Fitting an antibody to an acidic helical surface

How does a protein take hold of a surface where carboxylates lie beside amides and greasy side chains? Polar groups must give up water as the interface closes and generally need new partners, while nonpolar groups need a close fit. This is the problem posed by a largely helical site on a HEAT repeat domain-containing protein from Prevotellaceae, of which our sequence may be a single domain. All structures and binding outcomes here come from computation, and none from measurement.

The target: MSTNIKKKRLLDIAILCEQDGDTCQAASLYGDILMAESPTTIKQILNSPNDNTILNQAYQGLLRMAASKDECTWEMASQILGDLRAMFG

The starting binder, an antibody Fv: VH: EVQLVESGGGLVKPGGSLRLSCAASGFTFSSYRMSWVRQTPEKRLEWVATINADGSLTYFPDSVQGRFTISRDNAKNSLYLQMNSLRAEDTAVYYCAREINAYSPDPSESWGQGTTVTVSS VL: DIVMTQTPLSLSVTPGQPASISCKSSQSFLGIYAQKFLNWYLQKPGQSPQLLIYLLSKRASGVPDRFSGSGSGTDFTLKISRVEAEDVGVYYCLQRASSPRTFGGGTKVEIK

In silico complex, binder last:
Amino acid sequence: MSTNIKKKRLLDIAILCEQDGDTCQAASLYGDILMAESPTTIKQILNSPNDNTILNQAYQGLLRMAASKDECTWEMASQILGDLRAMFG
Amino acid sequence: EVQLVESGGGLVKPGGSLRLSCAASGFTFSSYRMSWVRQTPEKRLEWVATINADGSLTYFPDSVQGRFTISRDNAKNSLYLQMNSLRAEDTAVYYCAREINAYSPDPSESWGQGTTVTVSS
Amino acid sequence: DIVMTQTPLSLSVTPGQPASISCKSSQSFLGIYAQKFLNWYLQKPGQSPQLLIYLLSKRASGVPDRFSGSGSGTDFTLKISRVEAEDVGVYYCLQRASSPRTFGGGTKVEIK
């Protein structure tokens, strides 16, 4: 099974969790998709945030989750976004 | 040196109110999320409230929602917990805590010494 | 609320020997990232709790490298490779992967 198939399945699950209101779980799954990537790949996503790739959709999901008024969701997304930024040093 | 000093604890009857204060020093107070955590007489730890750095967002567990309010005054480096409609189960030592910033050079979480609240008839 | 169950409730250790403390969640946390939202604390006698481990396995500033954290699924472990006299006290885990955040019930560590 290719890595893109696994990421697409995780993305689909994350989107369903978000739609169902399980937003802390959605944030974690969006994070899992992104945190498997190299710093070079993450930098490319940040430079082209509106592309419709699996990775850009996960990043946009995290941005939505970081604006959440649910404590778990906000903390999860904020920590993941901070970890992504720490990749660049 | 990071210091957090709680005050305002005491003995109060059920249904009463208390206001706890936490004086902070030794760090940039306005840059940190702050929490209150309590320790029951049975030594269980329970999270009570969190407030973000600029004070715009607050969070509570269901057990205190609607009864407790958290606030901060960043100009005075002070954190507060207003406790209303107190119950016997609110009896605990209340700690003020500075939440960790994982990206600081020396990541740590700091707790005060605590102030004791006793709710009894 | 997620219940965090710690075992053993108490532990007597000969100085210099290893110790292991378990923390088990009542529900599985989905995803790898959520499983990192686990902290460990030590409350020494007469003191307030102090953070030892955050994000599952990272040591807080000033914490010796004899402390390590690990885990996945529902099962999380704090290990002390060589227990010293200053390590006595009550150890607590904390999950932050589900609201509200909840602590374990504690594990008392004593020296034999």

Binder residues carry H: for the heavy chain or L: for the light, and target residues have no prefix. Numbering is sequential along each chain.

In the starting model, H:Arg33, L:Arg96 and L:Arg101 form salt bridges at the target's Glu71 and Glu75 pair. CDR-H3 reaches Gln79 and Asp83, while CDR-L1 runs past Gln25, Ser28 and Asp32. Each round makes one change to the incumbent, the best design so far.

Hypothetically, would L:p.Ser98Gln make this binder worse at binding the target or better? Neither, by prediction, so the incumbent stays. Serine at this CDR-L3 position only grazes Cys72, and the longer glutamine does no more. Elsewhere, H:Thr50 settles against Glu71 and H:Tyr59 against Lys69, without evident benefit.

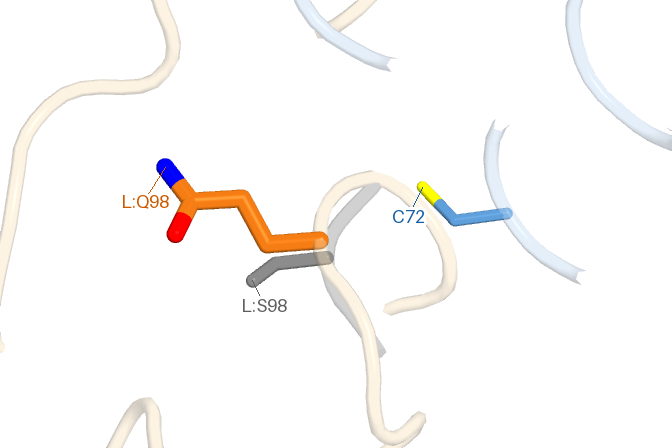
L:p.Ser98Gln beside Cys72, with the old side chain in gray, the new in orange and the target in blue. Dashes in these pictures mark polar contacts in a single prediction; some don't hold up in repeat predictions, and the text doesn't count them.

Assuming the H:p.Ala102Thr variant were built, would it beat the incumbent? Most likely yes, the prediction says, and it becomes the new incumbent. Alanine in CDR-H3 hardly reaches Gln79, whereas threonine rests against it and forms a hydrogen bond. An amide can both donate and accept hydrogen bonds, so a well-placed hydroxyl is a natural partner and the probable source of the gain.

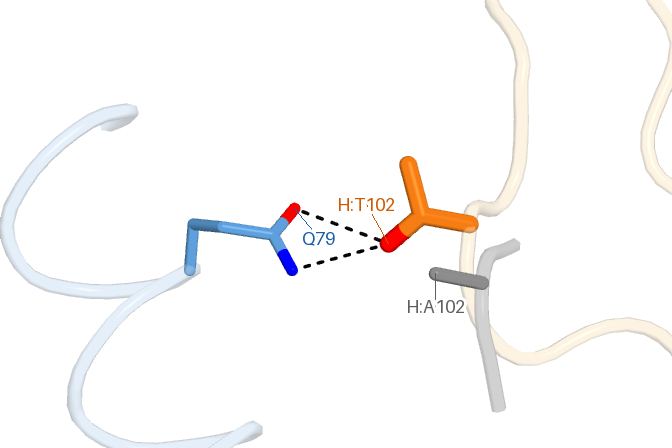
H:p.Ala102Thr with the target's Gln79.

Does L:p.Phe29Trp weaken predicted binding? No, it strengthens it, and the change is carried forward alongside H:Thr102. Phenylalanine here in CDR-L1 has no lasting contact with the target, and tryptophan only brushes Gln25. So faint a touch hardly explains the gain. The larger ring might steady the loop, but that is conjecture.

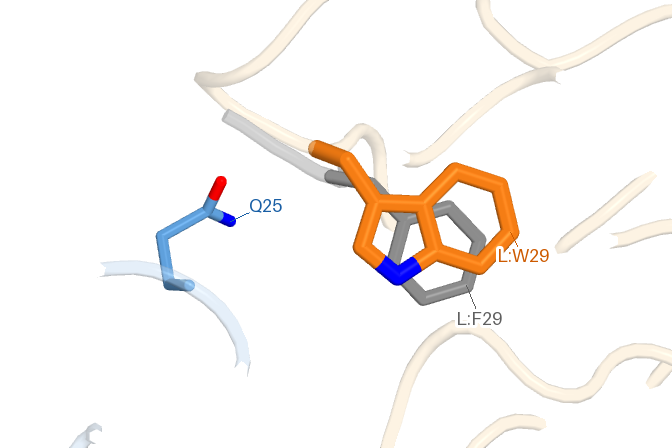
L:p.Phe29Trp with the target's Gln25.

Would H:p.Tyr103Arg make modelled binding worse or better? Neither, and tyrosine stays. This CDR-H3 tyrosine hydrogen bonds to the side chains and backbones of Gln79 and Asp83, and lies against Gln79 and Gly82. Arginine keeps the bond to the Gln79 backbone and the Gly82 contact, and forms a salt bridge with Asp83. Meanwhile, hydrogen bonds from H:Thr50 to Glu71 and from L:Ser99 to Asp70 disappear. The new charge pair seems only to repay what is given up.

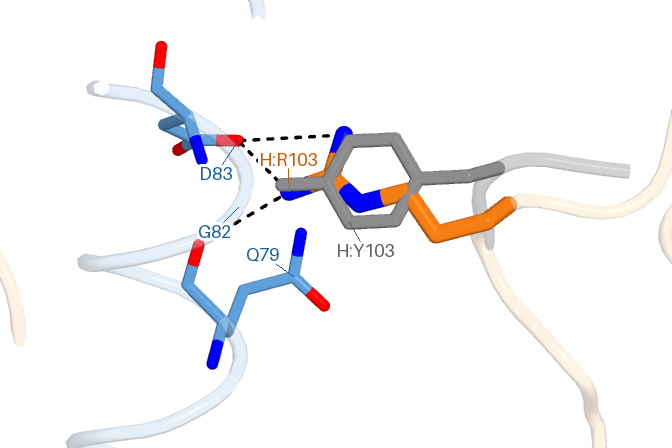
H:p.Tyr103Arg with Gln79, Gly82 and Asp83.

If the H:p.Arg33Met variant were built, would it outdo the incumbent? Probably not; it is predicted to fall short. Arginine in CDR-H1 forms salt bridges with Glu71 and Glu75 while leaning on Trp74. Methionine preserves the Trp74 contact but offers the carboxylates no charge, which suggests that a long nonpolar chain does only part of this residue's job.

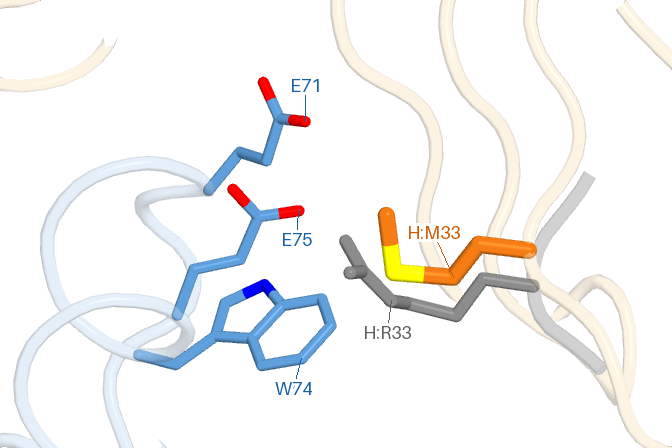
H:p.Arg33Met with Glu71, Trp74 and Glu75.

Is L:p.Leu30Ser expected to weaken binding? Yes, it is. This CDR-L1 leucine nestles against Gln25 and Leu29, and its backbone hydrogen bonds to Gln25. Serine still finds a hydrogen bond to Gln25, but the packing is gone. A small hydroxyl is apparently a poor exchange for nonpolar surface that covers a target leucine.

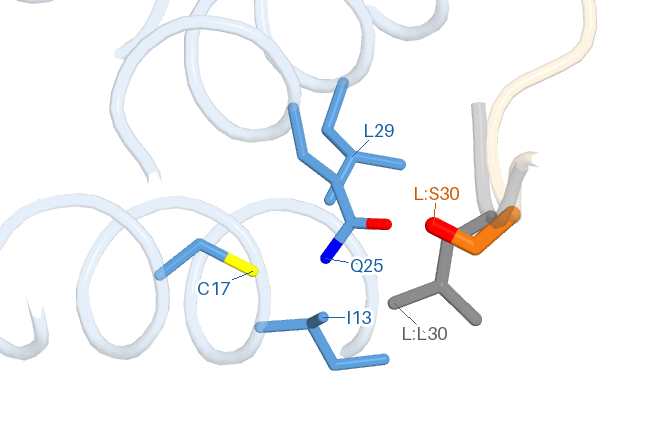
L:p.Leu30Ser among Ile13, Cys17, Gln25 and Leu29.

What about L:p.Ala34Glu: worse or better? Far worse, in the prediction. Alanine in CDR-L1 contributes a backbone hydrogen bond to Ser28. Glutamate keeps it, adds one to the Gln25 backbone, and presses against Gln25, Ser28 and Met76. Its neighbors also shift, with L:Ile32 gaining contact at Asp32 and L:Tyr33 gaining at Ser28 while leaving Gln79. The added contacts do not account for the drop. Plausibly, a carboxylate is costly to bury in this snug spot with no positive partner.

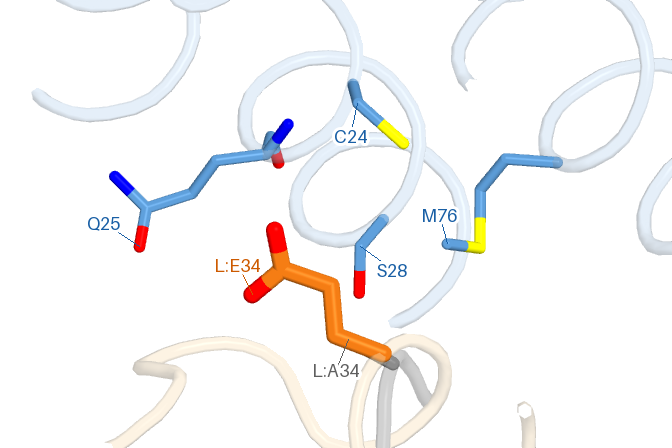
L:p.Ala34Glu among Cys24, Gln25, Ser28 and Met76.

Supposing we built L:p.Tyr33Glu, would it beat the incumbent? Probably not; the two are predicted to be even, so tyrosine remains. In CDR-L1 it lies against Met35, Gln79 and Ile80, with hydrogen bonds to Asp83 and, through its backbone, to Asp32. Glutamate retains the backbone bond, still meets Met35 and Ile80, and packs against Gly31 and Asp32. It loses the Asp83 bond and brings negative charge close to both aspartates. That this is tolerated hints that the backbone and the inner part of the side chain matter most.

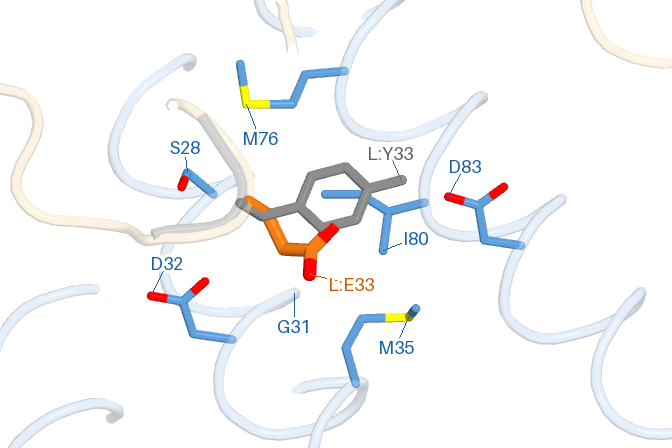
L:p.Tyr33Glu with nearby residues including Asp32, Met35, Ile80 and Asp83.

Does H:p.Thr102Glu weaken binding in the model? Yes, it does. Threonine's hydrogen bond to Gln79 vanishes, and glutamate finds no stable contact in its place. Next door, H:Tyr103 also loses its hydrogen bonds and packing with Gln79. The longer, charged side chain appears to unsettle the loop's whole hold on that glutamine.

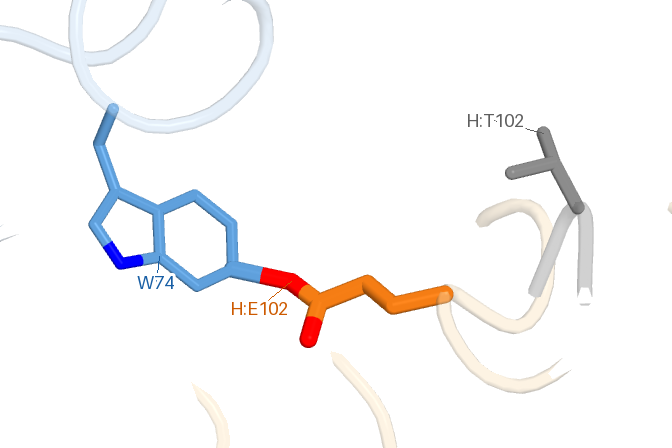
H:p.Thr102Glu with Trp74, the old binder laid onto the new pose.

Hypothetically, would L:p.Tyr33Trp leave the binder worse or better? Worse, as computed. Tryptophan keeps the backbone bond to Asp32 and the packing on Met35, Gln79 and Ile80, and spreads onto Ser28, Gly31, Asp32 and Asp83. The hydrogen bond to Asp83 goes, but glutamate lost that too without penalty. The likelier difficulty is bulk, since touching more of the target need not mean fitting it better.

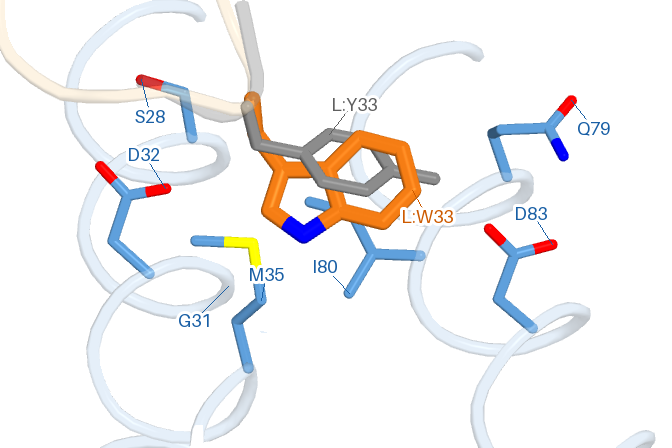
L:p.Tyr33Trp among Ser28, Gly31, Asp32, Met35, Gln79, Ile80 and Asp83.

Assuming H:p.Tyr59Arg were made, would it surpass the incumbent? Probably not; it is predicted to fall far short. This CDR-H2 tyrosine lies along Lys69, Asp70 and Glu71. Arginine touches Glu71 and hydrogen bonds to the Lys69 backbone, yet forms no salt bridge. H:Arg33 loses its bridge to Glu71, L:Ser99 loses its bond to Asp70, and H:Glu99 ends up near the like charge of Glu75. The ring may be supporting a polar network that another positive charge only disturbs.

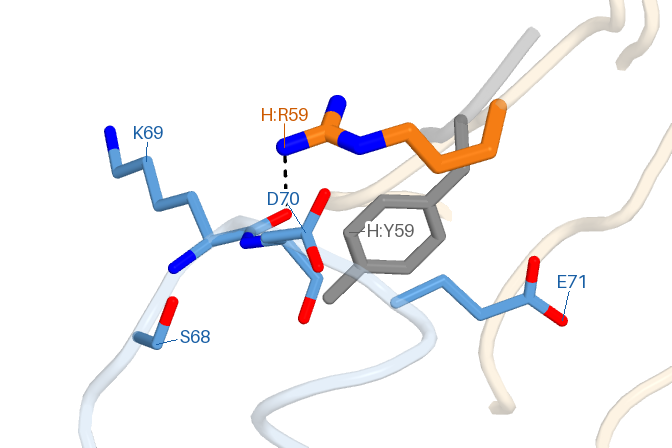
H:p.Tyr59Arg with Ser68, Lys69, Asp70 and Glu71.

Does L:p.Tyr33Val weaken binding? No, predicted binding looks unaffected, and the incumbent stands. Valine gives up tyrosine's contacts with Gln79 and Asp83, but keeps the backbone bond to Asp32 and packs against Gly31, Asp32, Met35 and Ile80. Around it, H:Tyr103 shifts from Gln79 toward Gly82 and Asp83, L:Ala34 loses its bond to Ser28, and H:Glu99 nears Glu75. With valine and glutamate tolerated and tryptophan disfavored, this position seems more sensitive to excess size than to chemistry.

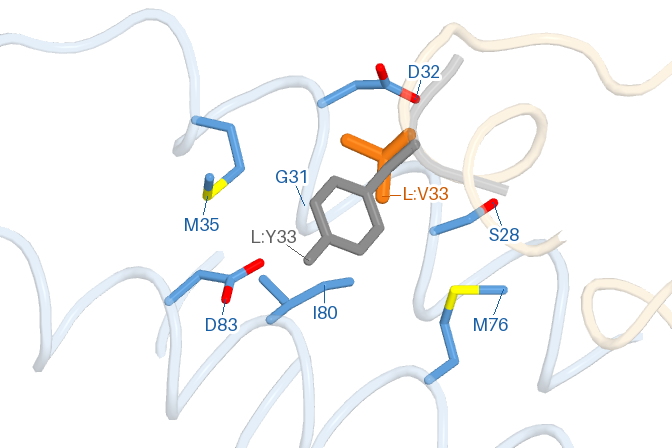
L:p.Tyr33Val with nearby residues including Gly31, Asp32, Met35 and Ile80.

Would L:p.Phe37Tyr make the binder worse or better? Predicted binding is far worse. The CDR-L1 phenylalanine sits against Glu75, Met76 and Gln79, and tyrosine holds only the latter two, with no hydrogen bond to the target. Also lost are the H:Arg33 bridge to Glu71, the L:Tyr33 contact with Gln79 and the L:Ala34 bond to Ser28. A reasonable inference is that the added hydroxyl has no room and displaces both chains from their fit.

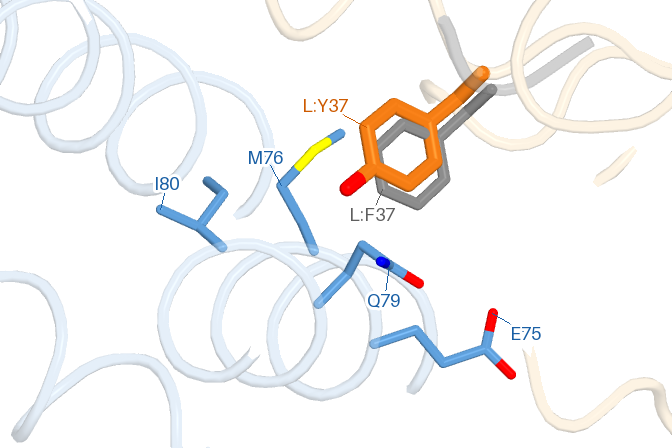
L:p.Phe37Tyr with Glu75, Met76, Gln79 and Ile80.

Were the L:p.Ile32Leu variant built, would it beat the incumbent? Probably not; they come out level in prediction, and isoleucine stays. Both residues hydrogen bond to Asp32 through the CDR-L1 backbone. Moving a side-chain branch leaves that bond intact, which presumably explains the tie.

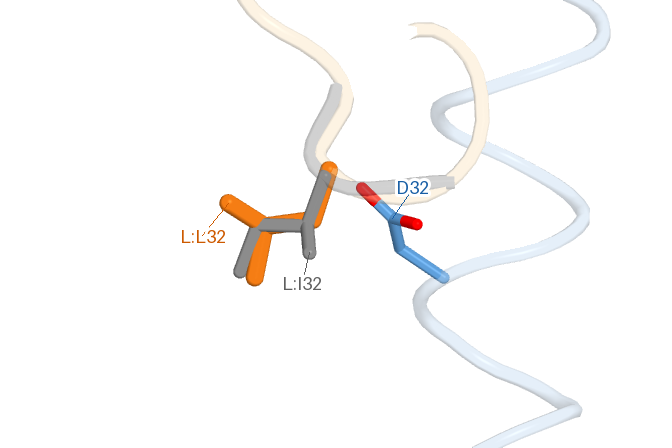
L:p.Ile32Leu with the target's Asp32.

Does H:p.Thr102Ile weaken computed binding? Yes, it does. Isoleucine shares threonine's branching and touches Gln79, but its side chain cannot hydrogen bond. H:Tyr103 loses its packing on Gln79 and its bond to that residue's backbone, and L:Leu55 in CDR-L2 loses contact with Gln79 too. Since threonine outdoes alanine, glutamate and isoleucine, the preference seems to be for a compact hydroxyl-bearing residue.

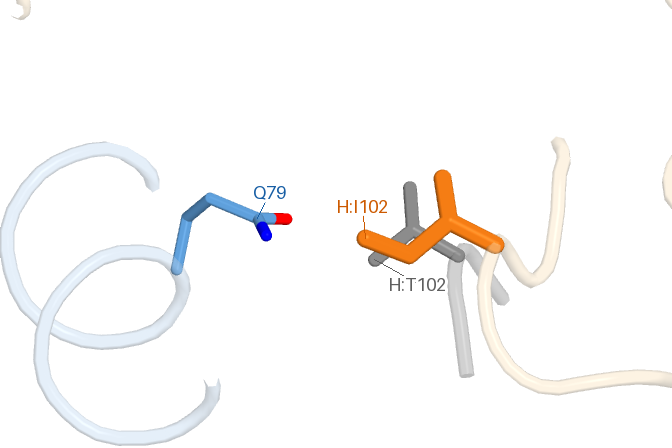
H:p.Thr102Ile with the target's Gln79.

Hypothetically, would L:p.Ala97Ile make binding worse or better? Far worse, according to the prediction. Both side chains at this CDR-L3 position only skim Cys24, Cys72 and Met76. Elsewhere, H:Tyr103 gains packing on Asp83 and H:Thr50 loses it on Glu71. These shifts do not explain so large a fall, though isoleucine's bulk may strain the loop.

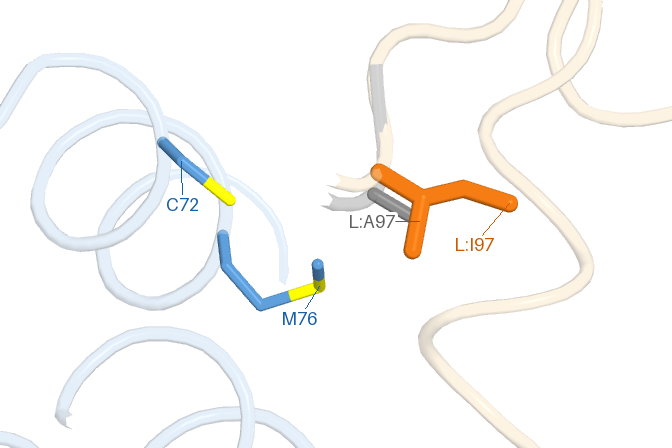
L:p.Ala97Ile with Cys72 and Met76.

The best design overall therefore carries H:p.Ala102Thr/L:p.Phe29Trp. It is predicted to bind far better than the starting design, and its interface is modelled with confidence.

Its sequence: VH: EVQLVESGGGLVKPGGSLRLSCAASGFTFSSYRMSWVRQTPEKRLEWVATINADGSLTYFPDSVQGRFTISRDNAKNSLYLQMNSLRAEDTAVYYCAREINTYSPDPSESWGQGTTVTVSS VL: DIVMTQTPLSLSVTPGQPASISCKSSQSWLGIYAQKFLNWYLQKPGQSPQLLIYLLSKRASGVPDRFSGSGSGTDFTLKISRVEAEDVGVYYCLQRASSPRTFGGGTKVEIK

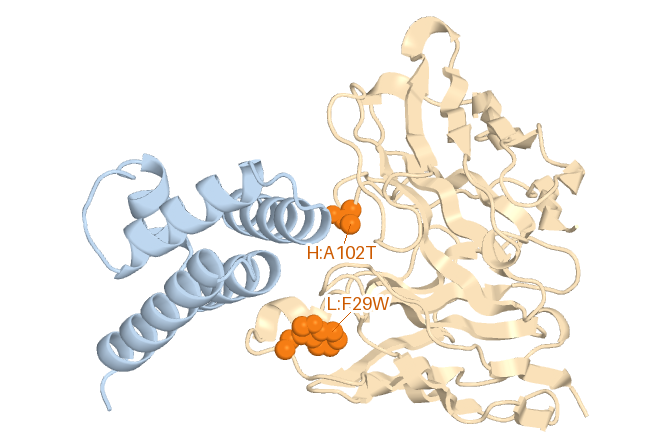
The whole final complex, with the target in pale blue, the binder in pale orange and the side chains that differ from the start as orange spheres.

So what does this target want? At the acidic patch, the predictions favor arginine at H:33 to meet Glu71 and Glu75, with tyrosine at H:59 lying along the adjoining loop. L:Arg96 and L:Arg101 also pair with these glutamates, although neither was varied. At Gln79, they favor a small hydroxyl at H:102 and an unadorned phenyl ring at L:37. Beside these, H:103 can meet Asp83 with either tyrosine or arginine.

Along CDR-L1, the favored arrangement is backbone hydrogen bonding to Gln25, Ser28 and Asp32, with leucine's nonpolar bulk at L:30, a small residue at L:34 and, for reasons that remain unclear, tryptophan at L:29. There is some latitude at L:32, L:33 and L:98.

The predictions disfavor removing the charge at H:33, placing arginine at H:59, putting glutamate at L:34 or H:102, and exchanging the H:102 hydroxyl for hydrocarbon. They also disfavor extra bulk at L:33, L:37 and L:97, where even a modest addition may cost more than any new contact returns.